# Minibinder design review: PglB from Ruminococcus

Target sequence, PglB (possibly one domain of the protein): MNNLLIIGAGQYGMVAKEIAESTGEYDKIAFLDDNNPVAIGKISDYVKFRSEYDCAVVAVGNSDFRLSFINMLFNAGYNIPKLIHPRAYVSPSAKIGMGCFVEPMAVVHTDVTIMSGCIISAGAILNHNSVIEKGCHINCGSIVKSGVQVAAGTQSGYGDLFDNDYHHGSLAV

Starting binder, 74 residues: MTEEEFLLAIANDPDYNLENYRRGREMGYSPEEMLEFVVDDITDVFERLARLTGDPSYLEEGERRIDQFLEDIR

Computed backbone of the complex, before any changes:
Amino acid sequence: MNNLLIIGAGQYGMVAKEIAESTGEYDKIAFLDDNNPVAIGKISDYVKFRSEYDCAVVAVGNSDFRLSFINMLFNAGYNIPKLIHPRAYVSPSAKIGMGCFVEPMAVVHTDVTIMSGCIISAGAILNHNSVIEKGCHINCGSIVKSGVQVAAGTQSGYGDLFDNDYHHGSLAV
Amino acid sequence: MTEEEFLLAIANDPDYNLENYRRGREMGYSPEEMLEFVVDDITDVFERLARLTGDPSYLEEGERRIDQFLEDIR
């Protein structure tokens, strides 16, 4: 039995659920959330749900929260899968860390590394040999040039171009 | 079990970090990925404990735990 718990039942939680459903890998999918009544419990209940749920992901936009909660879920014994939409292209040589989301039509090219807790949104292109550090959100239609390293926790705008190594505090123009 | 009780169990078991490393390696994650993950996890656990208990000595304990983990996987 392969049951998935999604932390966060906001708008991105619904995206995560659709990706998980599209894989056909999960028998049961449920939410933890502090507000949405669709959730089966609050986020703080994660330890007790481990007995019924084998896998968990964190579908919350805040990068620090997402990374920290991945840690807590792993400590509680959850498997933290990467959710890759079947319509994404992921090179066989790419490496993708735990708790990442790869949305439809994203391209993860040759020898790309995506570290833990990243969101690679629809239509983003990670060109060959780029490195996406932990907790990044590479937003819809953005392009990361070959060999570029994107610093941890970066949240891009839509359609941003990363044509040299990106650091916190740089404006995406 | 409360979150504080769970975090204290982690802090009181120095083998948890090595167990996490080994478990991630068995899942197919590289040594480099798991090294970074476990170091970040130790930092996060002890920062949470410092906040929850009000005892800042947990931050120094986290640093010692990181050093021990790096030694253990050598």

The site centered on the target helix spanning S68 to A76, flanked by V47 and the loop residues M98 and K134. The binder faced it with three helices and a connecting loop. Every structure and outcome here was computed from modeled complexes, and none was measured. Each candidate was compared with the parent sequence, meaning the best design up to that point.

## 1. R23V

The model predicted that R23V greatly weakened the interface. In binder helix 2, R23 had rested against target F74 and hydrogen-bonded to its backbone. Valine is short and has no side-chain donor, so it presumably could not fill that role. The variant could not be placed reliably on the target.

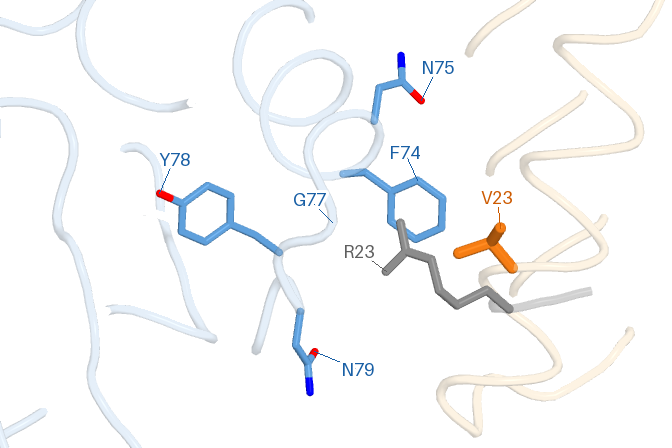
R23V near target F74, N75 and G77, with the old side chain gray, the new one orange and target residues blue. The close-ups each come from a single predicted structure, whose polar contacts are dashed; the text follows the consensus of the predictions, so the two can differ.

## 2. R23Q

R23Q sharply weakened predicted binding, and its placement was also uncertain. Glutamine can donate hydrogen bonds, but it is shorter than arginine and uncharged. Together, the two substitutions suggested that meeting target F74 took arginine's reach or charge, beyond simple polarity.

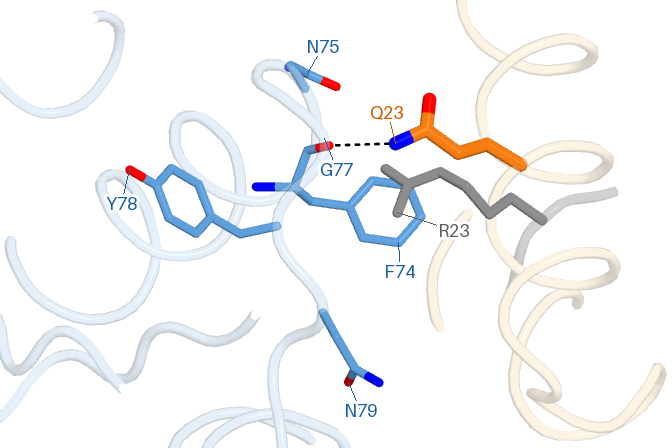
R23Q beside target F74, G77 and Y78.

## 3. N12D

For the N12D variant, binding probably improved. Neither residue at this position in binder helix 1 made lasting contact with the target, so the contacts did not explain the gain. An indirect effect of the added negative charge was possible. N12D was carried forward in the parent sequence.

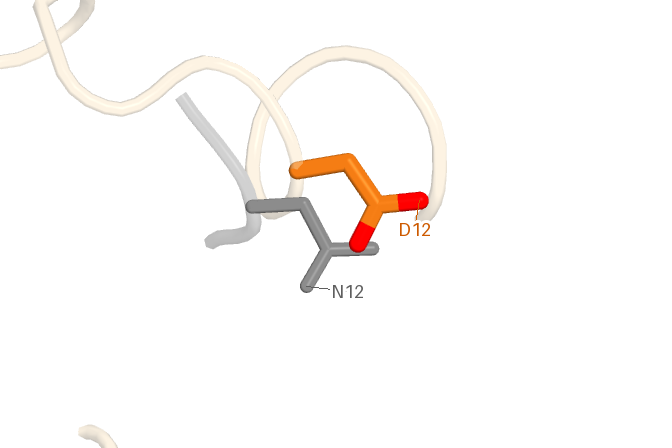
N12D, with no target residue near enough to be drawn.

## 4. F6I

With F6I, the modeled complex seemed far more loosely bound. The F6 ring in binder helix 1 had lain against target V47, N75 and A76, and the variant had no dependable binding orientation. Isoleucine kept the hydrophobic character, which suggested that the ring's size and flat shape mattered.

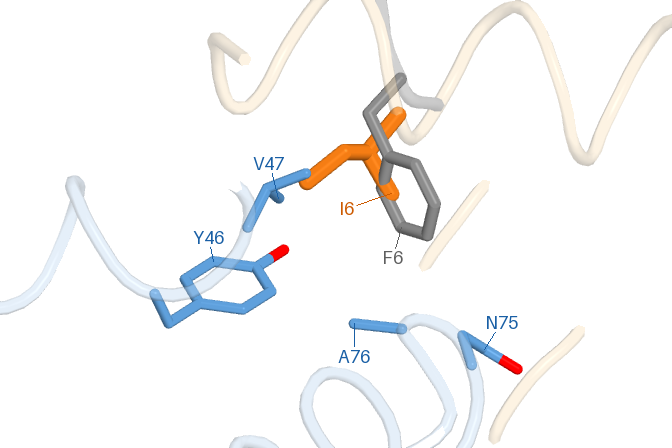
F6I laid onto the parent's pose, near target V47, N75 and A76.

## 5. F37A

The predicted outcome for F37A was a large loss against the parent sequence. F37, in binder helix 3, had nestled among target N71, F74 and M98. Cutting it back to a methyl group probably emptied the center of the interface, and no convincing complex emerged.

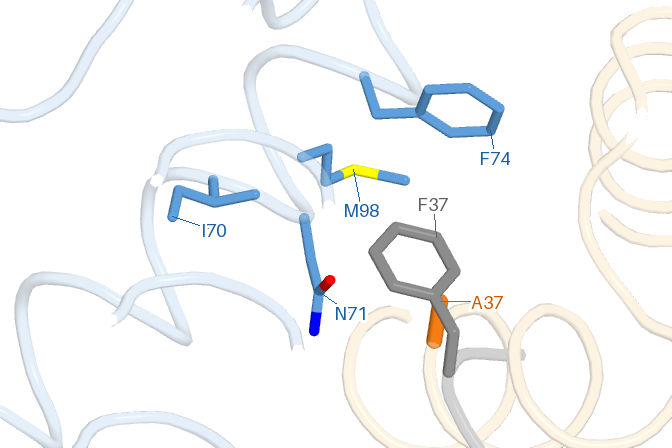
F37A facing target I70, N71, F74 and M98.

## 6. E3D

The E3D mutant was expected to bind less avidly than the parent sequence. Early in binder helix 1, E3 had leaned on target Y46 and hydrogen-bonded to it, whereas aspartate only grazed it. With the charge unchanged, the shorter reach was the likely cause.

Binder E36 also lost its packing against target K134. New contacts from binder F6 to target Y46, binder L7 to target M72 and binder R23 to the target Y78 backbone did not compensate.

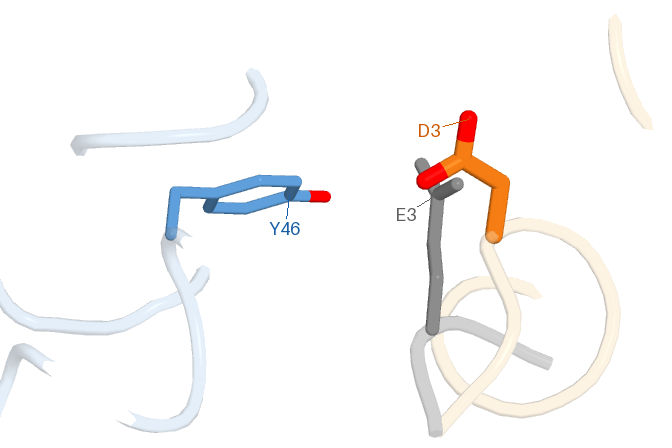
E3D next to target Y46.

## 7. E36M

According to the model, E36M weakened the interface severely. In the parent sequence, E36 of binder helix 3 lay against target K134 and formed a salt bridge with it. Neutral methionine kept no stable target contact, and binder D44 lost its hydrogen bond to target S68. Removing an acid from beside the lysine plausibly contributed to the loss.

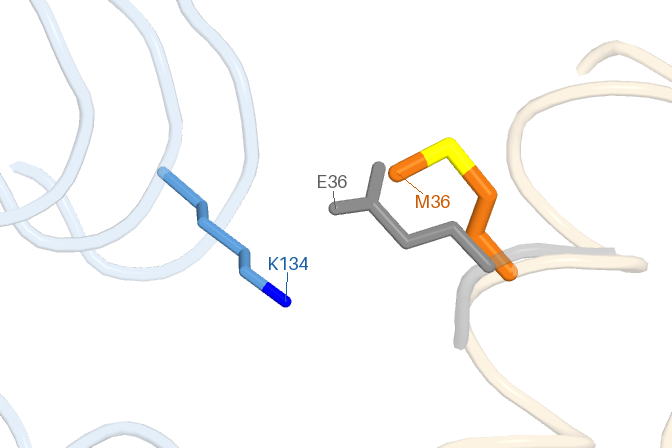
E36M next to target K134.

## 8. D40Y

D40Y greatly weakened predicted binding. One turn further along binder helix 3, D40 had also formed a salt bridge with target K134. Tyrosine settled against target L67 and N71 instead, and binder D44 lost its hydrogen bond to N71. Binder Y16 gained packing and a backbone hydrogen bond at target N75, yet the added contacts apparently could not replace the charge pairing.

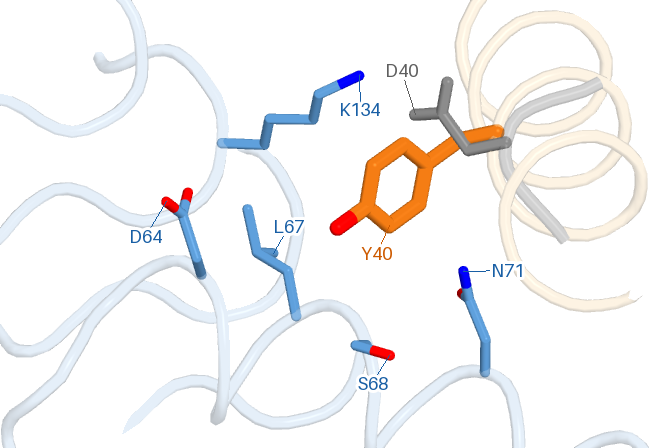
D40Y among target L67, N71 and K134.

## 9. F37K

For the F37K variant, binding probably deteriorated a great deal, and the binder's position was left unresolved. Lysine put a flexible, charged chain where the ring had met target N71, F74 and M98. Like alanine, it lacked a broad nonpolar face, which this largely hydrophobic patch seemed to require.

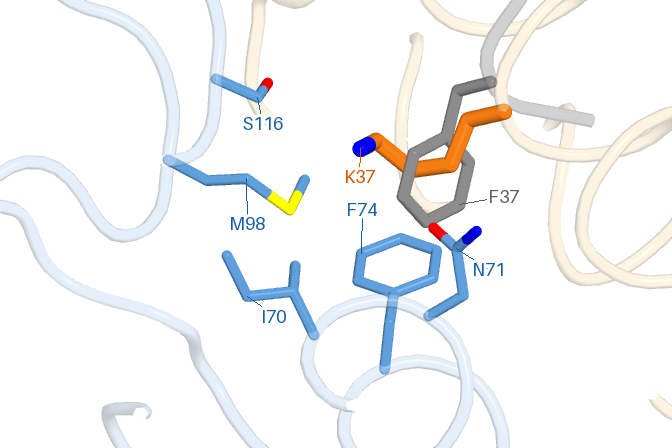
F37K facing target I70, N71, F74 and M98.

## 10. D41E

With D41E, the predicted complex seemed much looser. D41, in binder helix 3, had sat against target N71 and hydrogen-bonded to target N75. Glutamate kept the charge but yielded no trustworthy arrangement, suggesting that this spot had little room for an extra methylene.

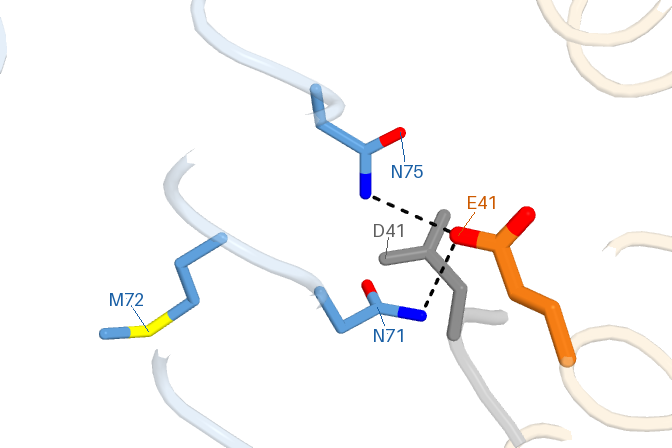
D41E near target N71, M72 and N75.

## 11. E3Y

The computed outcome for E3Y was a large loss. Tyrosine might in principle have stacked with target Y46, but the variant could not be docked with any certainty. With both a shorter acid and a bulky aromatic faring worse, glutamate's combination of length and carboxylate appeared to suit Y46.

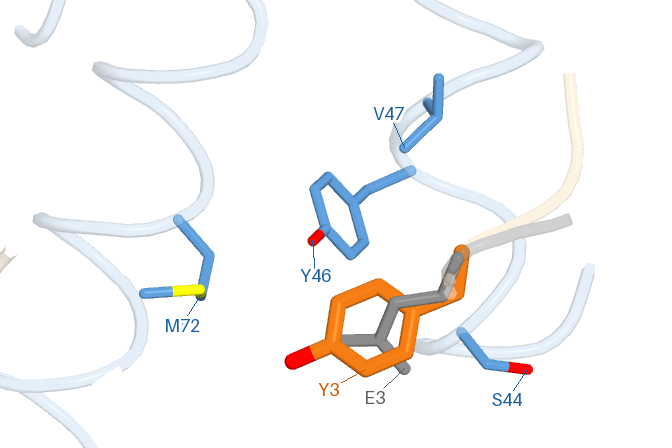
E3Y laid onto the parent's pose, near target S44, Y46 and V47.

## 12. Y16F

The Y16F mutant was expected to bind more avidly than the parent sequence. In binder helix 2, Y16 had only brushed target N75, while phenylalanine made fuller contact. Removing the hydroxyl may have let the ring settle closer without burying a polar group. Binder E36 lost its packing against target K134, so that contact appeared dispensable here. Y16F joined N12D in the parent sequence.

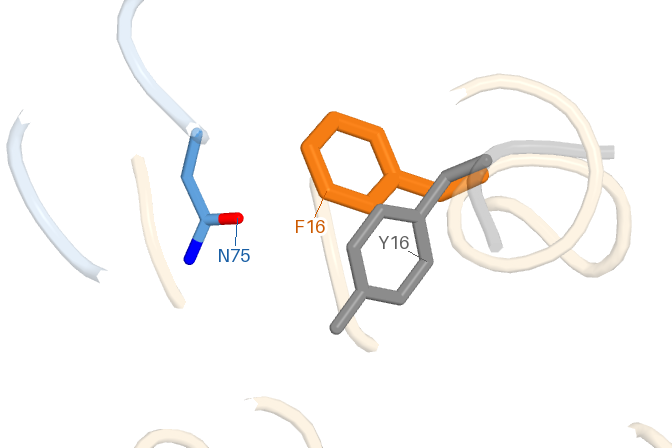
Y16F next to target N75.

## 13. I10Y

The model indicated that I10Y badly weakened the interface. I10, in binder helix 1, had fitted against target N75. The larger tyrosine hardly reached that residue and the binder shifted, perhaps because the ring did not fit the space.

Binder M1 lost contact with target V47, and binder E3 came away from target Y46. New contacts from binder M27 and Y29 to target N79, and from binder M34 to target F74, did not offset this.

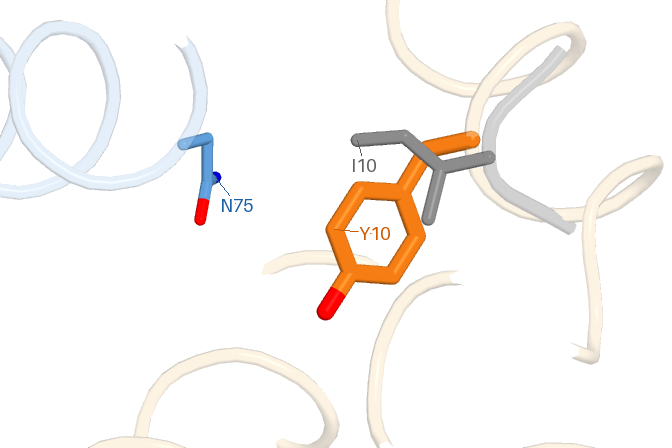
I10Y near target N75, with the old binder laid onto the new pose.

## 14. D44E

D44E had essentially no effect on predicted binding. D44, in binder helix 3, had touched target S68 and hydrogen-bonded to both S68 and N71. Glutamate gave up those bonds and lay against target S68 and M72, so packing may have balanced the loss. This also cast doubt on the lost D44 bonds as the main explanation for candidates 7 and 8. The parent sequence kept D44.

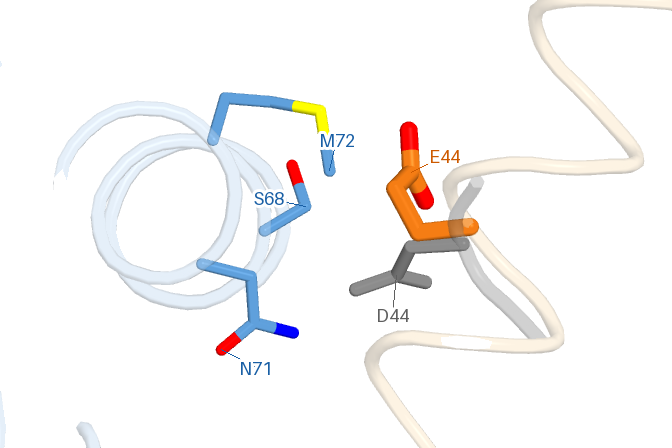
D44E near target S68, N71 and M72.

## 15. E33F

For the E33F variant, binding probably improved. E33, early in binder helix 3, had made no persistent target contact. Phenylalanine reached target M98, M115 and V173, a nonpolar cluster that likely suited a ring better than a carboxylate.

Nearby, binder Y29 met target V173, binder S30 formed a backbone-to-backbone hydrogen bond with V173, and binder E32 touched target A172. Y29 lost its hydrogen bond to the target M98 backbone. E33F was retained.

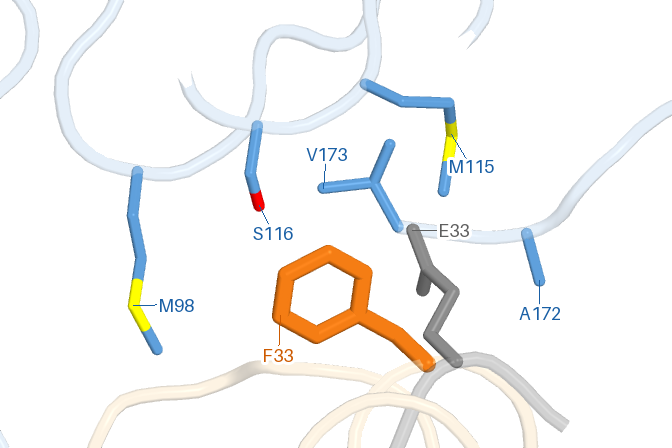
E33F among target M98, M115, A172 and V173.

## Best design

The best design was N12D/Y16F/E33F. It was predicted to bind far better than the starting binder, with a confidently modeled interface.

Final sequence: MTEEEFLLAIADDPDFNLENYRRGREMGYSPEFMLEFVVDDITDVFERLARLTGDPSYLEEGERRIDQFLEDIR

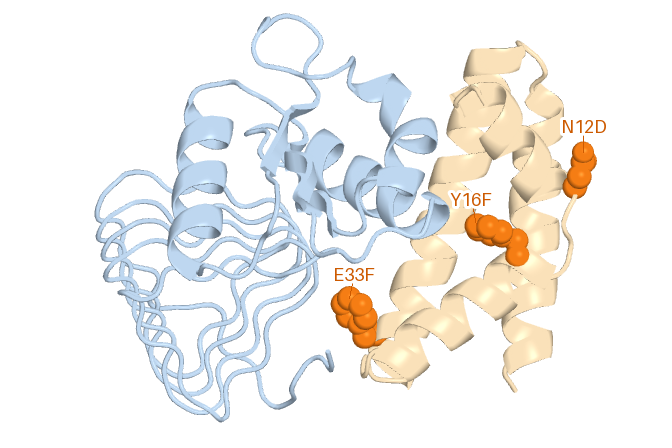
The final complex, with the target pale blue, the binder pale orange and the changed side chains as orange spheres.

## What the predictions favored

The predictions favored hydrophobic cover over target F74, M98 and M115, supplied by phenylalanines at binder positions 37 and 33. The accompanying contacts with target A172 and V173 involved the very end of the modeled chain, which could sit differently in a longer protein. Around target N75, the preferred binder residues were F6, the compact I10 and F16 without a hydroxyl.

Polar positions appeared to depend on reach and charge. The model preferred binder R23 at the target F74 backbone, binder E3 at target Y46 and the short binder D41 at target N75, along with the acids at binder 36 and 40 near target K134. Binder position 44 accepted either acid, and D12 was favored for reasons the contacts left open.

The changes to avoid, by these predictions, were replacing the rings at binder 6 or 37, shortening R23, removing the acids near target K134, altering acid length at binder 3 or 41, and putting tyrosine at binder 3, 10 or 40.